# Designing a nanobody against NifW

The target is the nitrogenase-stabilizing/protective protein NifW from Gammaproteobacteria.

Target sequence: MEQALDYFEIGYESKFINEHRSQIVKRFNGNLILAKPDDWFAARRTLKNAYCKVQRSQFTKETRQACRGCTTCQRC

Starting nanobody, numbered sequentially along its chain: QVQLQESGGGLVQAGGSLRLSCAASGRTFSTYSMGWFRQAPGKEREFVAAINWSDGSTYDADSVKGRFAISRDNAKNTVYLQMNSLKPEDTAVYYCAASELDPRMFRPGLADYWGQGTQVTVSS

Folding the sequences together gives this model.
């Protein structure tokens, strides 16, 4: 997984990867099956979206409120 | 950690058949796909075939479609490459590889684990 994130130039935090590896891997592969990307940019977008979705799923109600206006995989 | 060991390579005449095996040890949930690459002298390593470990779906390069078949034995943690109707252009070192990603993303730069390779030589 880390090799793919490095290859596609997707920023990640190693602690987050280790804590959520199975969830991230499952979402990566689900998105790859559906999107079927055929170039570097499409594959990067597919994997980045999957990674960001896992990040957003870890937000609590309080965290979401404090991060009003967050629109991407940025930490809130 | 996953360790991969290939076997079954050798010399075979054109039109012949050969079966490669790749035994995996130290398996974890992180191994989503396994497959085979090959590298002929003076050429880049190319994708041959891959299998999704979860559902058994297989993917073949166009150059080997209909001639090669990938399969797995879950009990032995082993992937096989059945090579039929071999041609001299199939001569290469065959590498087993494993990845956390879907087989369609299976590229040399994206594989997480590699075997040391086994030579396949097809004589005319």
């Amino acid at each position: 997984m880390e090799q793919a994130l490095d290859y596609f130039e997707i920023g990640y935090e190693s602690k987050f990867i280790n804590e959520h590896r199975s969830q991230i891997v499952k979402r990566f592969n689900g998105n790859l099956i559906l999107a079927k990307p055929d170039d570097w940019f499409a594959a990067r977008r597919t994997l980045k979206n999957a990674y960001c979705k896992v990040q957003r799923s870890q937000f609590t109600k309080e965290t979401r409120q404090a991060c009003r206006g967050c629109t991407t995989c940025q930490r809130c | 950690q996953v360790q991969l060991q290939e076997s079954g390579g050798g010399l075979v005449q054109a039109g012949g058949s050969l079966r490669l095996s790749c035994a995996a040890s130290g398996r974890t949930f992180s191994t989503y796909s396994m497959g085979w690459f090959r590298q002929a002298p003076g050429k880049e390593r190319e994708f041959v075939a891959a299998i999704n470990w979860s559902d058994g779906s297989t993917y073949d390069a166009d150059s080997v479609k209909g001639r090669f078949a990938i399969s797995r034995d879950n009990a032995k943690n082993t992937v096989y490459l059945q090579m039929n109707s071999l041609k001299p252009e199939d001569t290469a070192v065959y590498y087993c590889a494993a990845s956390e990603l879907d087989p369609r993303m299976f590229r040399p730069g994206l594989a997480d684990y590699w075997g040391q390779g086994t030579q396949v030589t097809v004589s005319s």

All structures and binding outcomes here are computed predictions, with no experiments behind them.

## The middle of CDR3

Round 1 makes the replacement L101A in CDR3. The starting nanobody, our working design for now, has no reliably modelled position on the target, so L101 has no known partners. How is the variant predicted to fare against it?

Result: It fares worse in the prediction and is dropped. Its placement is also uncertain, so no contact explains the decline.

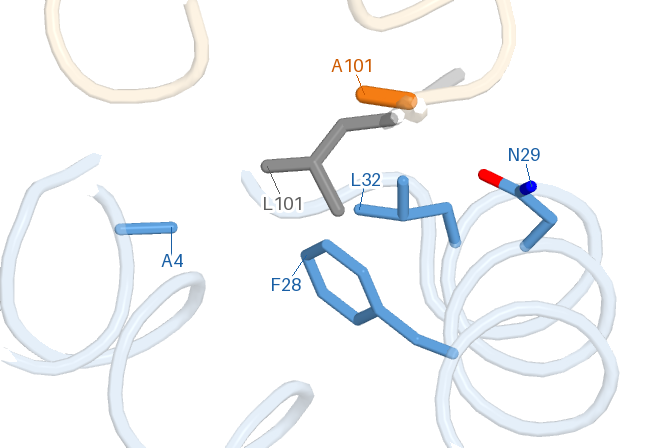
L101A near target A4, F28, N29 and L32, with the old side chain gray, the new one orange and target residues blue. Dashes in these pictures mark polar contacts in a single prediction; a bond that most other predictions lack is treated as absent in the text.

Round 2 tries P103Y, at another CDR3 position with no known partners. Does it help or harm predicted binding?

Result: It helps in the model, and this becomes the working design. The nanobody now has a definite position on the target, yet Y103 makes no consistent contact. Removing proline's backbone restriction may let the loop take a more suitable shape.

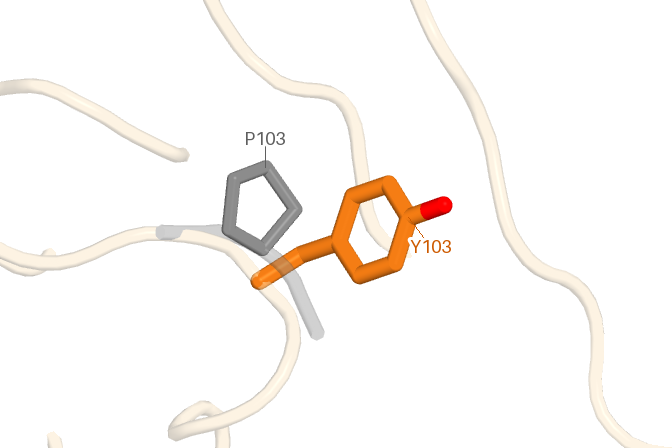
P103Y, with no target residue near enough to draw.

## Across the three CDR loops

Round 3 combines L101M, R104M, G109S and D112I in CDR3. L101 rests against target F28, R104 lies against the similarly positive target K36, G109 grazes target Q3, and D112 hydrogen-bonds to the backbone of target M1. How does predicted binding compare with the working design's?

Result: It is predicted to be far worse, and the set is discarded. The nanobody can no longer be placed reliably. Any relief of repulsion from target K36 seems outweighed, but no single replacement can be blamed.

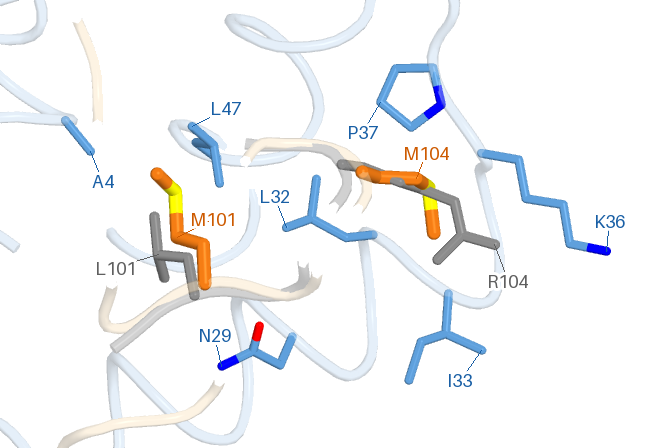
L101M and R104M, with target residues including A4, N29, L32 and K36.

Round 4 tests D55G in CDR2, where D55 has no lasting contact with the target. Does it compromise predicted binding?

Result: Yes, predicted binding suffers, so D55 stays. The variant's placement becomes uncertain. The contacts do not explain this, though glycine may loosen the loop.

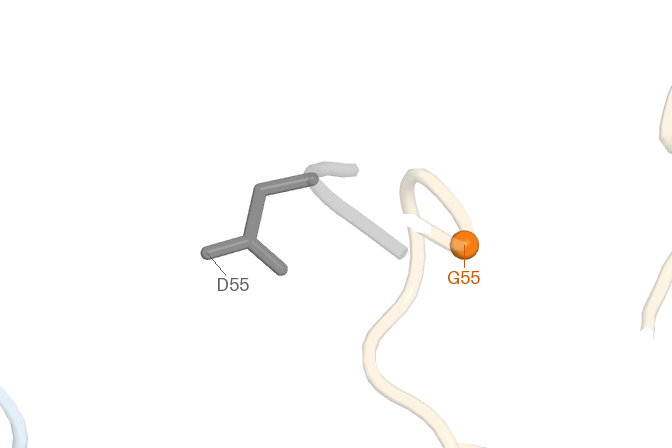
D55G laid onto the earlier design's pose, with no target residue close enough to show.

Round 5 brings E100D, L101Y, D102M and R104A to CDR3. E100 forms a salt bridge with target R21, hydrogen-bonds to the backbone of target M1, and lies against target V25 and near the negative target E2. Both E100 and D102 have backbone hydrogen bonds with target N29. L101, D102 and R104 touch target F28, L32 and K36 respectively. Is binding expected to get better or worse?

Result: Far worse, by the prediction, and none is kept. No dependable binding position remains. The shorter aspartate might not reach target R21, or tyrosine might crowd target F28, but this round cannot separate the causes.

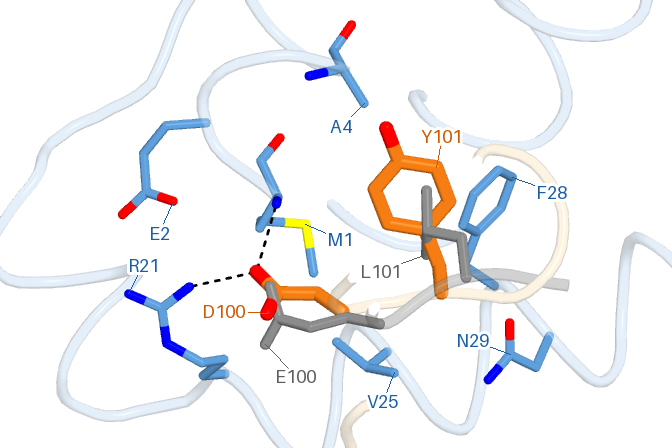
E100D and L101Y, with target residues including M1, R21, V25, F28 and N29.

Round 6 joins Y32S in CDR1 with L101R, L110D and D112M in CDR3. The nanobody's Y32 touches target N29, L101 meets target F28, L110 rests on target Y7, and D112 bonds to the backbone of target M1. How is this variant predicted to fare?

Result: It fares far worse in the model, loses its defined position and is set aside. Two leucines beside aromatic rings become charged residues, which are costly to bury. That is a plausible cause, though the other replacements may contribute.

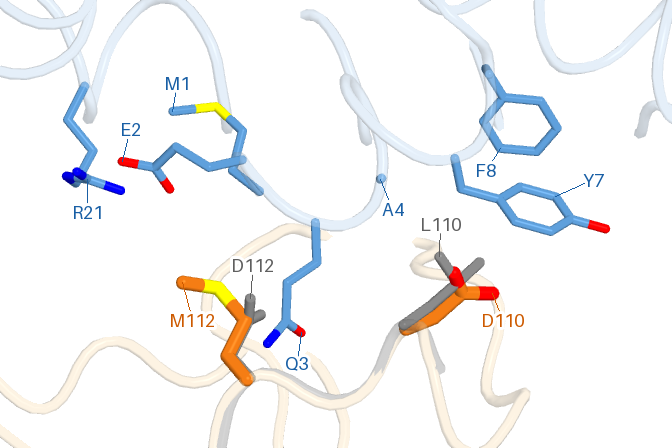
L110D and D112M laid onto the earlier design's pose, with target residues including M1, Q3, Y7 and F8.

Round 7 pairs Y32R in CDR1 with D102R in CDR3. Both original residues contact target N29, and D102 also lies against target L32. Does the pair help or harm predicted binding?

Result: It harms it greatly in the prediction, and both are rejected. The model finds no convincing placement. Two long, positive side chains may be hard to fit here, particularly with target K26 and R27 nearby.

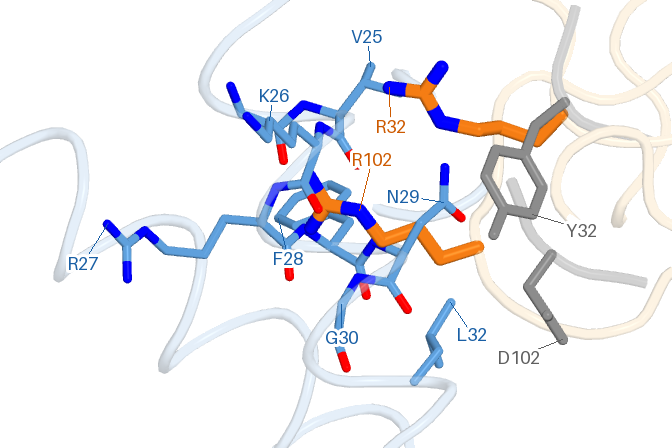
D102R and Y32R laid onto the earlier design's pose, with target residues including K26, R27, N29 and L32.

Round 8 makes L101N alone, changing the CDR3 leucine that rests against target F28. How does predicted binding compare with the working design's?

Result: It is predicted to be far worse, so leucine stays. Again the placement becomes uncertain. Asparagine is close to leucine in size but polar, which suggests that target F28 needs a hydrophobic partner.

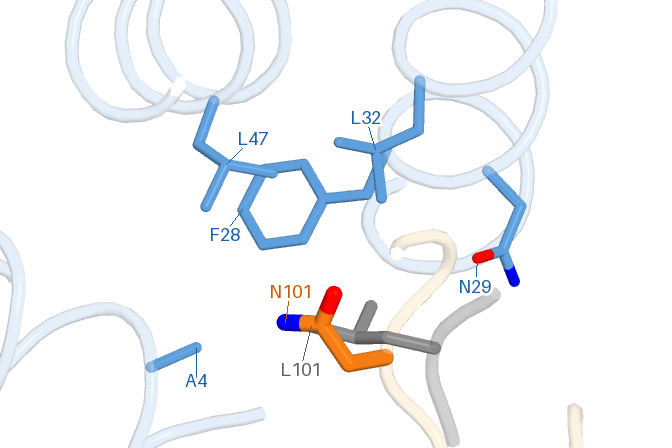
L101N laid onto the earlier design's pose, with target A4, F28, N29, L32 and L47.

Round 9 combines W53M and D55G in CDR2 with D102L and P108F in CDR3. Only D102 has regular partners, touching target L32 and making a backbone hydrogen bond with target N29. Does the set compromise predicted binding?

Result: No, it is a predicted improvement, and all four enter the working design. F108 nestles against target Y7, F8, D39 and A43, while L102 keeps the old contacts and adds target I33. M53 just brushes target N29, and G55 makes no regular contact.

Elsewhere, R107 gains a hydrogen bond to the backbone of target D38, and L110 reaches target F8. The nanobody's Y32 leaves target N29, E100 loses its bond to target M1, and R104 moves away from target K36. Broader hydrophobic contact probably helps, but the credit cannot be divided. D55G, unfavorable alone, is carried along with the rest.

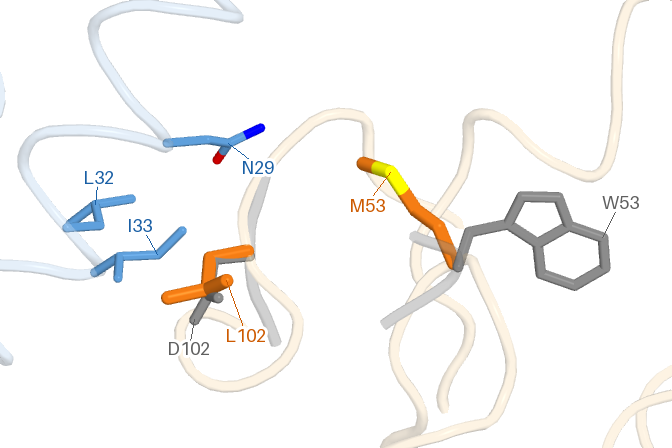
D102L and W53M, with target N29, L32 and I33.

## The later CDR3 positions and the target's first helix

Round 10 tries F108M, replacing the ring that meets target Y7, F8, D39 and A43. Is binding expected to get better or worse?

Result: Much worse, by the prediction, so F108 remains. Methionine keeps only target F8 and A43, and R107 loses its bond to target D38. Hydrophobicity alone seems insufficient, as a broad ring probably covers this patch better than a thin, flexible chain.

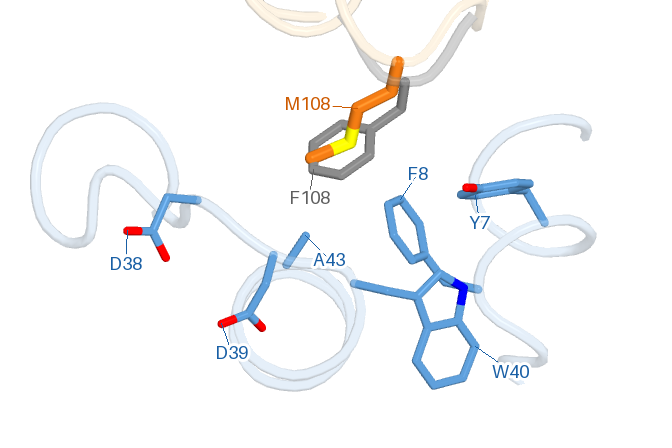
F108M, with target Y7, F8, D38, D39, W40 and A43.

Round 11 pairs R104L with L110I. R104 now has no consistent partner, while L110 sits against target A4, Y7 and F8. How is the variant predicted to fare against the working design?

Result: It fares better in the model, and both replacements are carried forward. I110 keeps the same partners, and L104 has no regular contact at this stage. E100 regains its bond to target M1, and R107's hydrogen bond shifts from the backbone of target D38 to that of P37. The loop may be settling more favorably, though either replacement could be responsible.

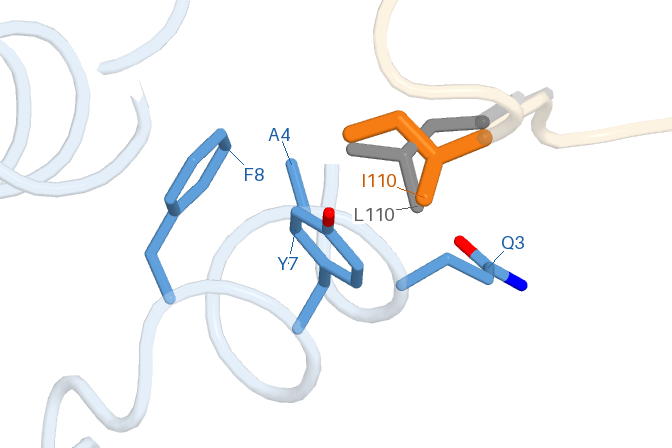
L110I, with target Q3, A4, Y7 and F8.

## CDR3 across the target's surface

Round 12 tests L102T. L102 touches target L32 and I33 and has a backbone hydrogen bond with target N29. Does the change help or harm predicted binding?

Result: Neither, really. The prediction is about level, and L102 stays. Threonine keeps the hydrogen bond and target L32 but loses target I33, so that extra contact appears to matter little.

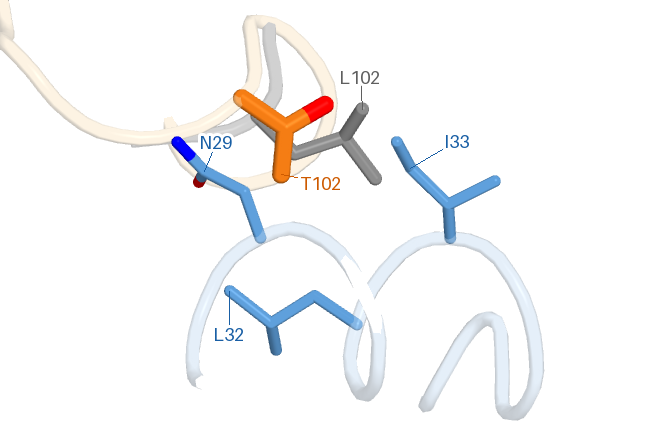
L102T, with target N29, L32 and I33.

Round 13 makes D112M alone, removing the aspartate that hydrogen-bonds to the backbone of target M1. How does predicted binding compare with the working design's?

Result: It is predicted to be comparable, and D112 is retained. Methionine lightly touches target M1, Q3 and R21, while I110 gains contact with target Q3. The hydrogen bond seems dispensable, or these small contacts make up for it.

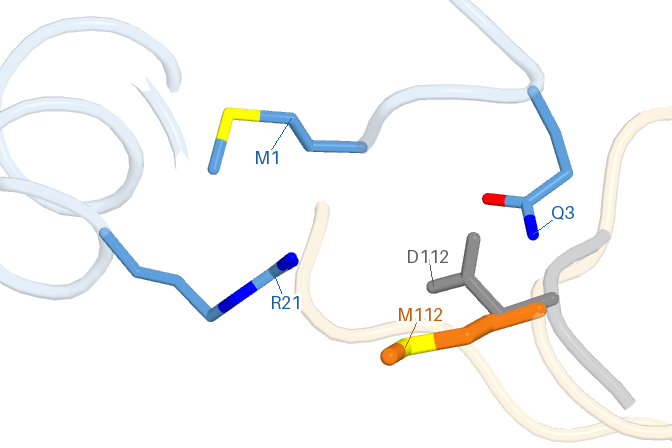
D112M, with target M1, Q3 and R21.

Round 14 tries D112Y, replacing the same aspartate and its bond to target M1. Does this compromise predicted binding?

Result: Yes, predicted binding declines, and the replacement is dropped. Tyrosine leans on target Q3, and E100 loses its salt bridge with target R21. Since methionine is tolerated here, the likelier cause is the rigid ring disturbing that neighboring charge pair.

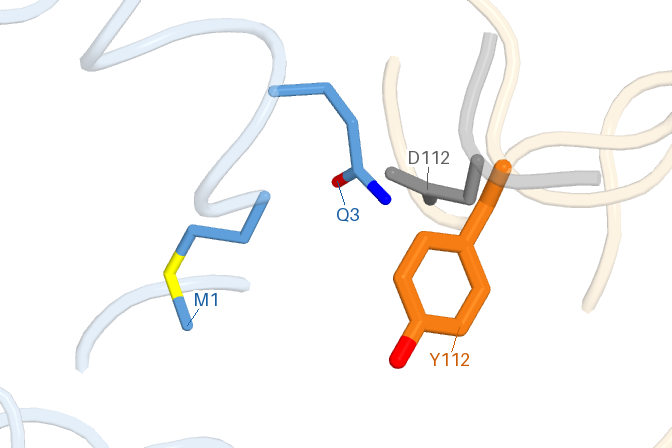
D112Y, with target M1 and Q3.

Round 15 makes L101I, swapping the leucine against target F28 for its isomer. Is binding expected to get better or worse?

Result: Far worse, by the prediction, so L101 is kept. Isoleucine still touches target F28, so the contacts alone do not explain the drop. It branches closer to the backbone, which may spoil the fit. Together with the alanine and asparagine results, this suggests that size, shape and hydrophobicity all matter here.

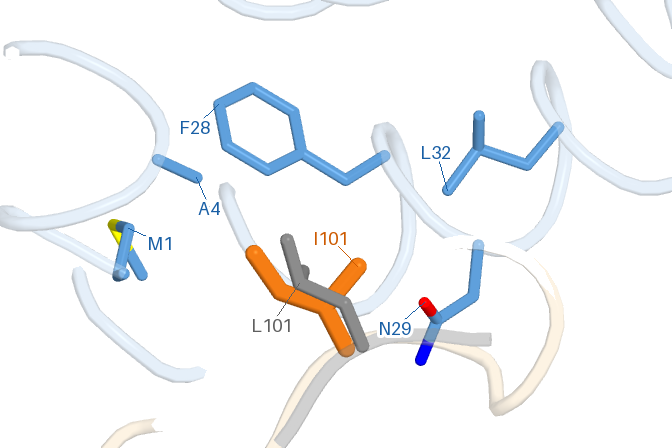
L101I, with target M1, A4, F28, N29 and L32.

Round 16 tests F106R, at a CDR3 position without a regular target partner. How is the variant predicted to fare against the working design?

Result: It fares better in the prediction and is adopted. R106 has no regular partner either, but its neighbors shift. Y103 now lies against target L32 and K36 and hydrogen-bonds to the backbone of target P37, while L102 gives up target N29, L32 and I33. The benefit looks indirect, perhaps because arginine suits a water-facing position and lets the loop rearrange.

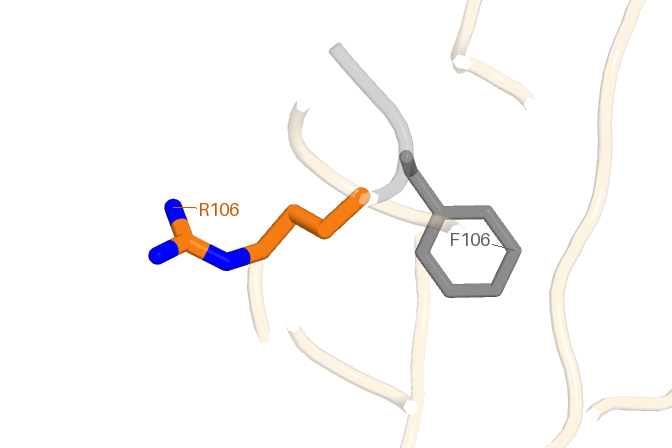
F106R, with no target residue within drawing range.

## The whole interface

The best design overall carries W53M, D55G, D102L, P103Y, R104L, F106R, P108F and L110I. It is predicted to bind far better than the starting nanobody, with a confidently modelled interface.

Final sequence: QVQLQESGGGLVQAGGSLRLSCAASGRTFSTYSMGWFRQAPGKEREFVAAINMSGGSTYDADSVKGRFAISRDNAKNTVYLQMNSLKPEDTAVYYCAASELLYLMRRFGIADYWGQGTQVTVSS

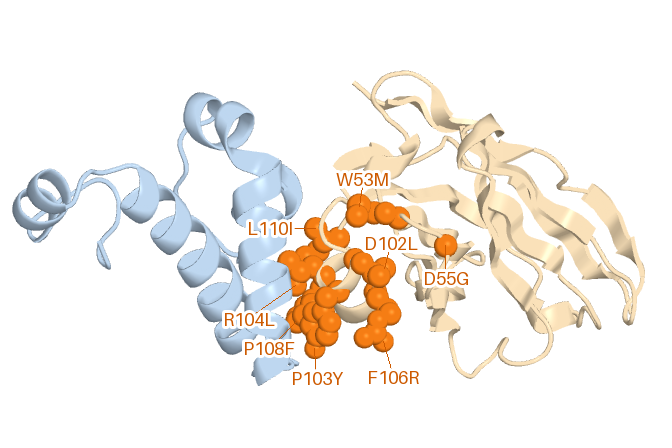
The final complex, with the target pale blue, the nanobody pale orange and side chains that differ from the start as orange spheres.

What does NifW want from a binder? The predictions favor a CDR3 that covers its hydrophobic helical surface. They prefer leucine at 101, against target V25 and F28, and an aromatic ring at 108, against target F8, D38, D39 and A43. In the final model, I110 covers target Q3, A4, Y7 and F8, and L104 reaches target F8 and F28, although neither is tested alone. Y103 lies along target L32, K36 and P37, its hydrogen bond to the backbone of P37 complementing that packing.

At the polar edge, the predictions favor keeping E100 paired with target R21 and bonded to target M1. Position 112 accepts aspartate or methionine, position 102 accepts leucine or threonine before the last rearrangement, and position 106 does better with arginine than phenylalanine. Some like charges remain close: the nanobody's E100 and D112 near target E2, and its CDR1 residue R27 near target R21.

The predictions disfavor smaller, polar or differently branched residues at 101, methionine at 108 and tyrosine at 112. On weaker evidence from combined replacements, they also argue against placing new charges on the hydrophobic surface.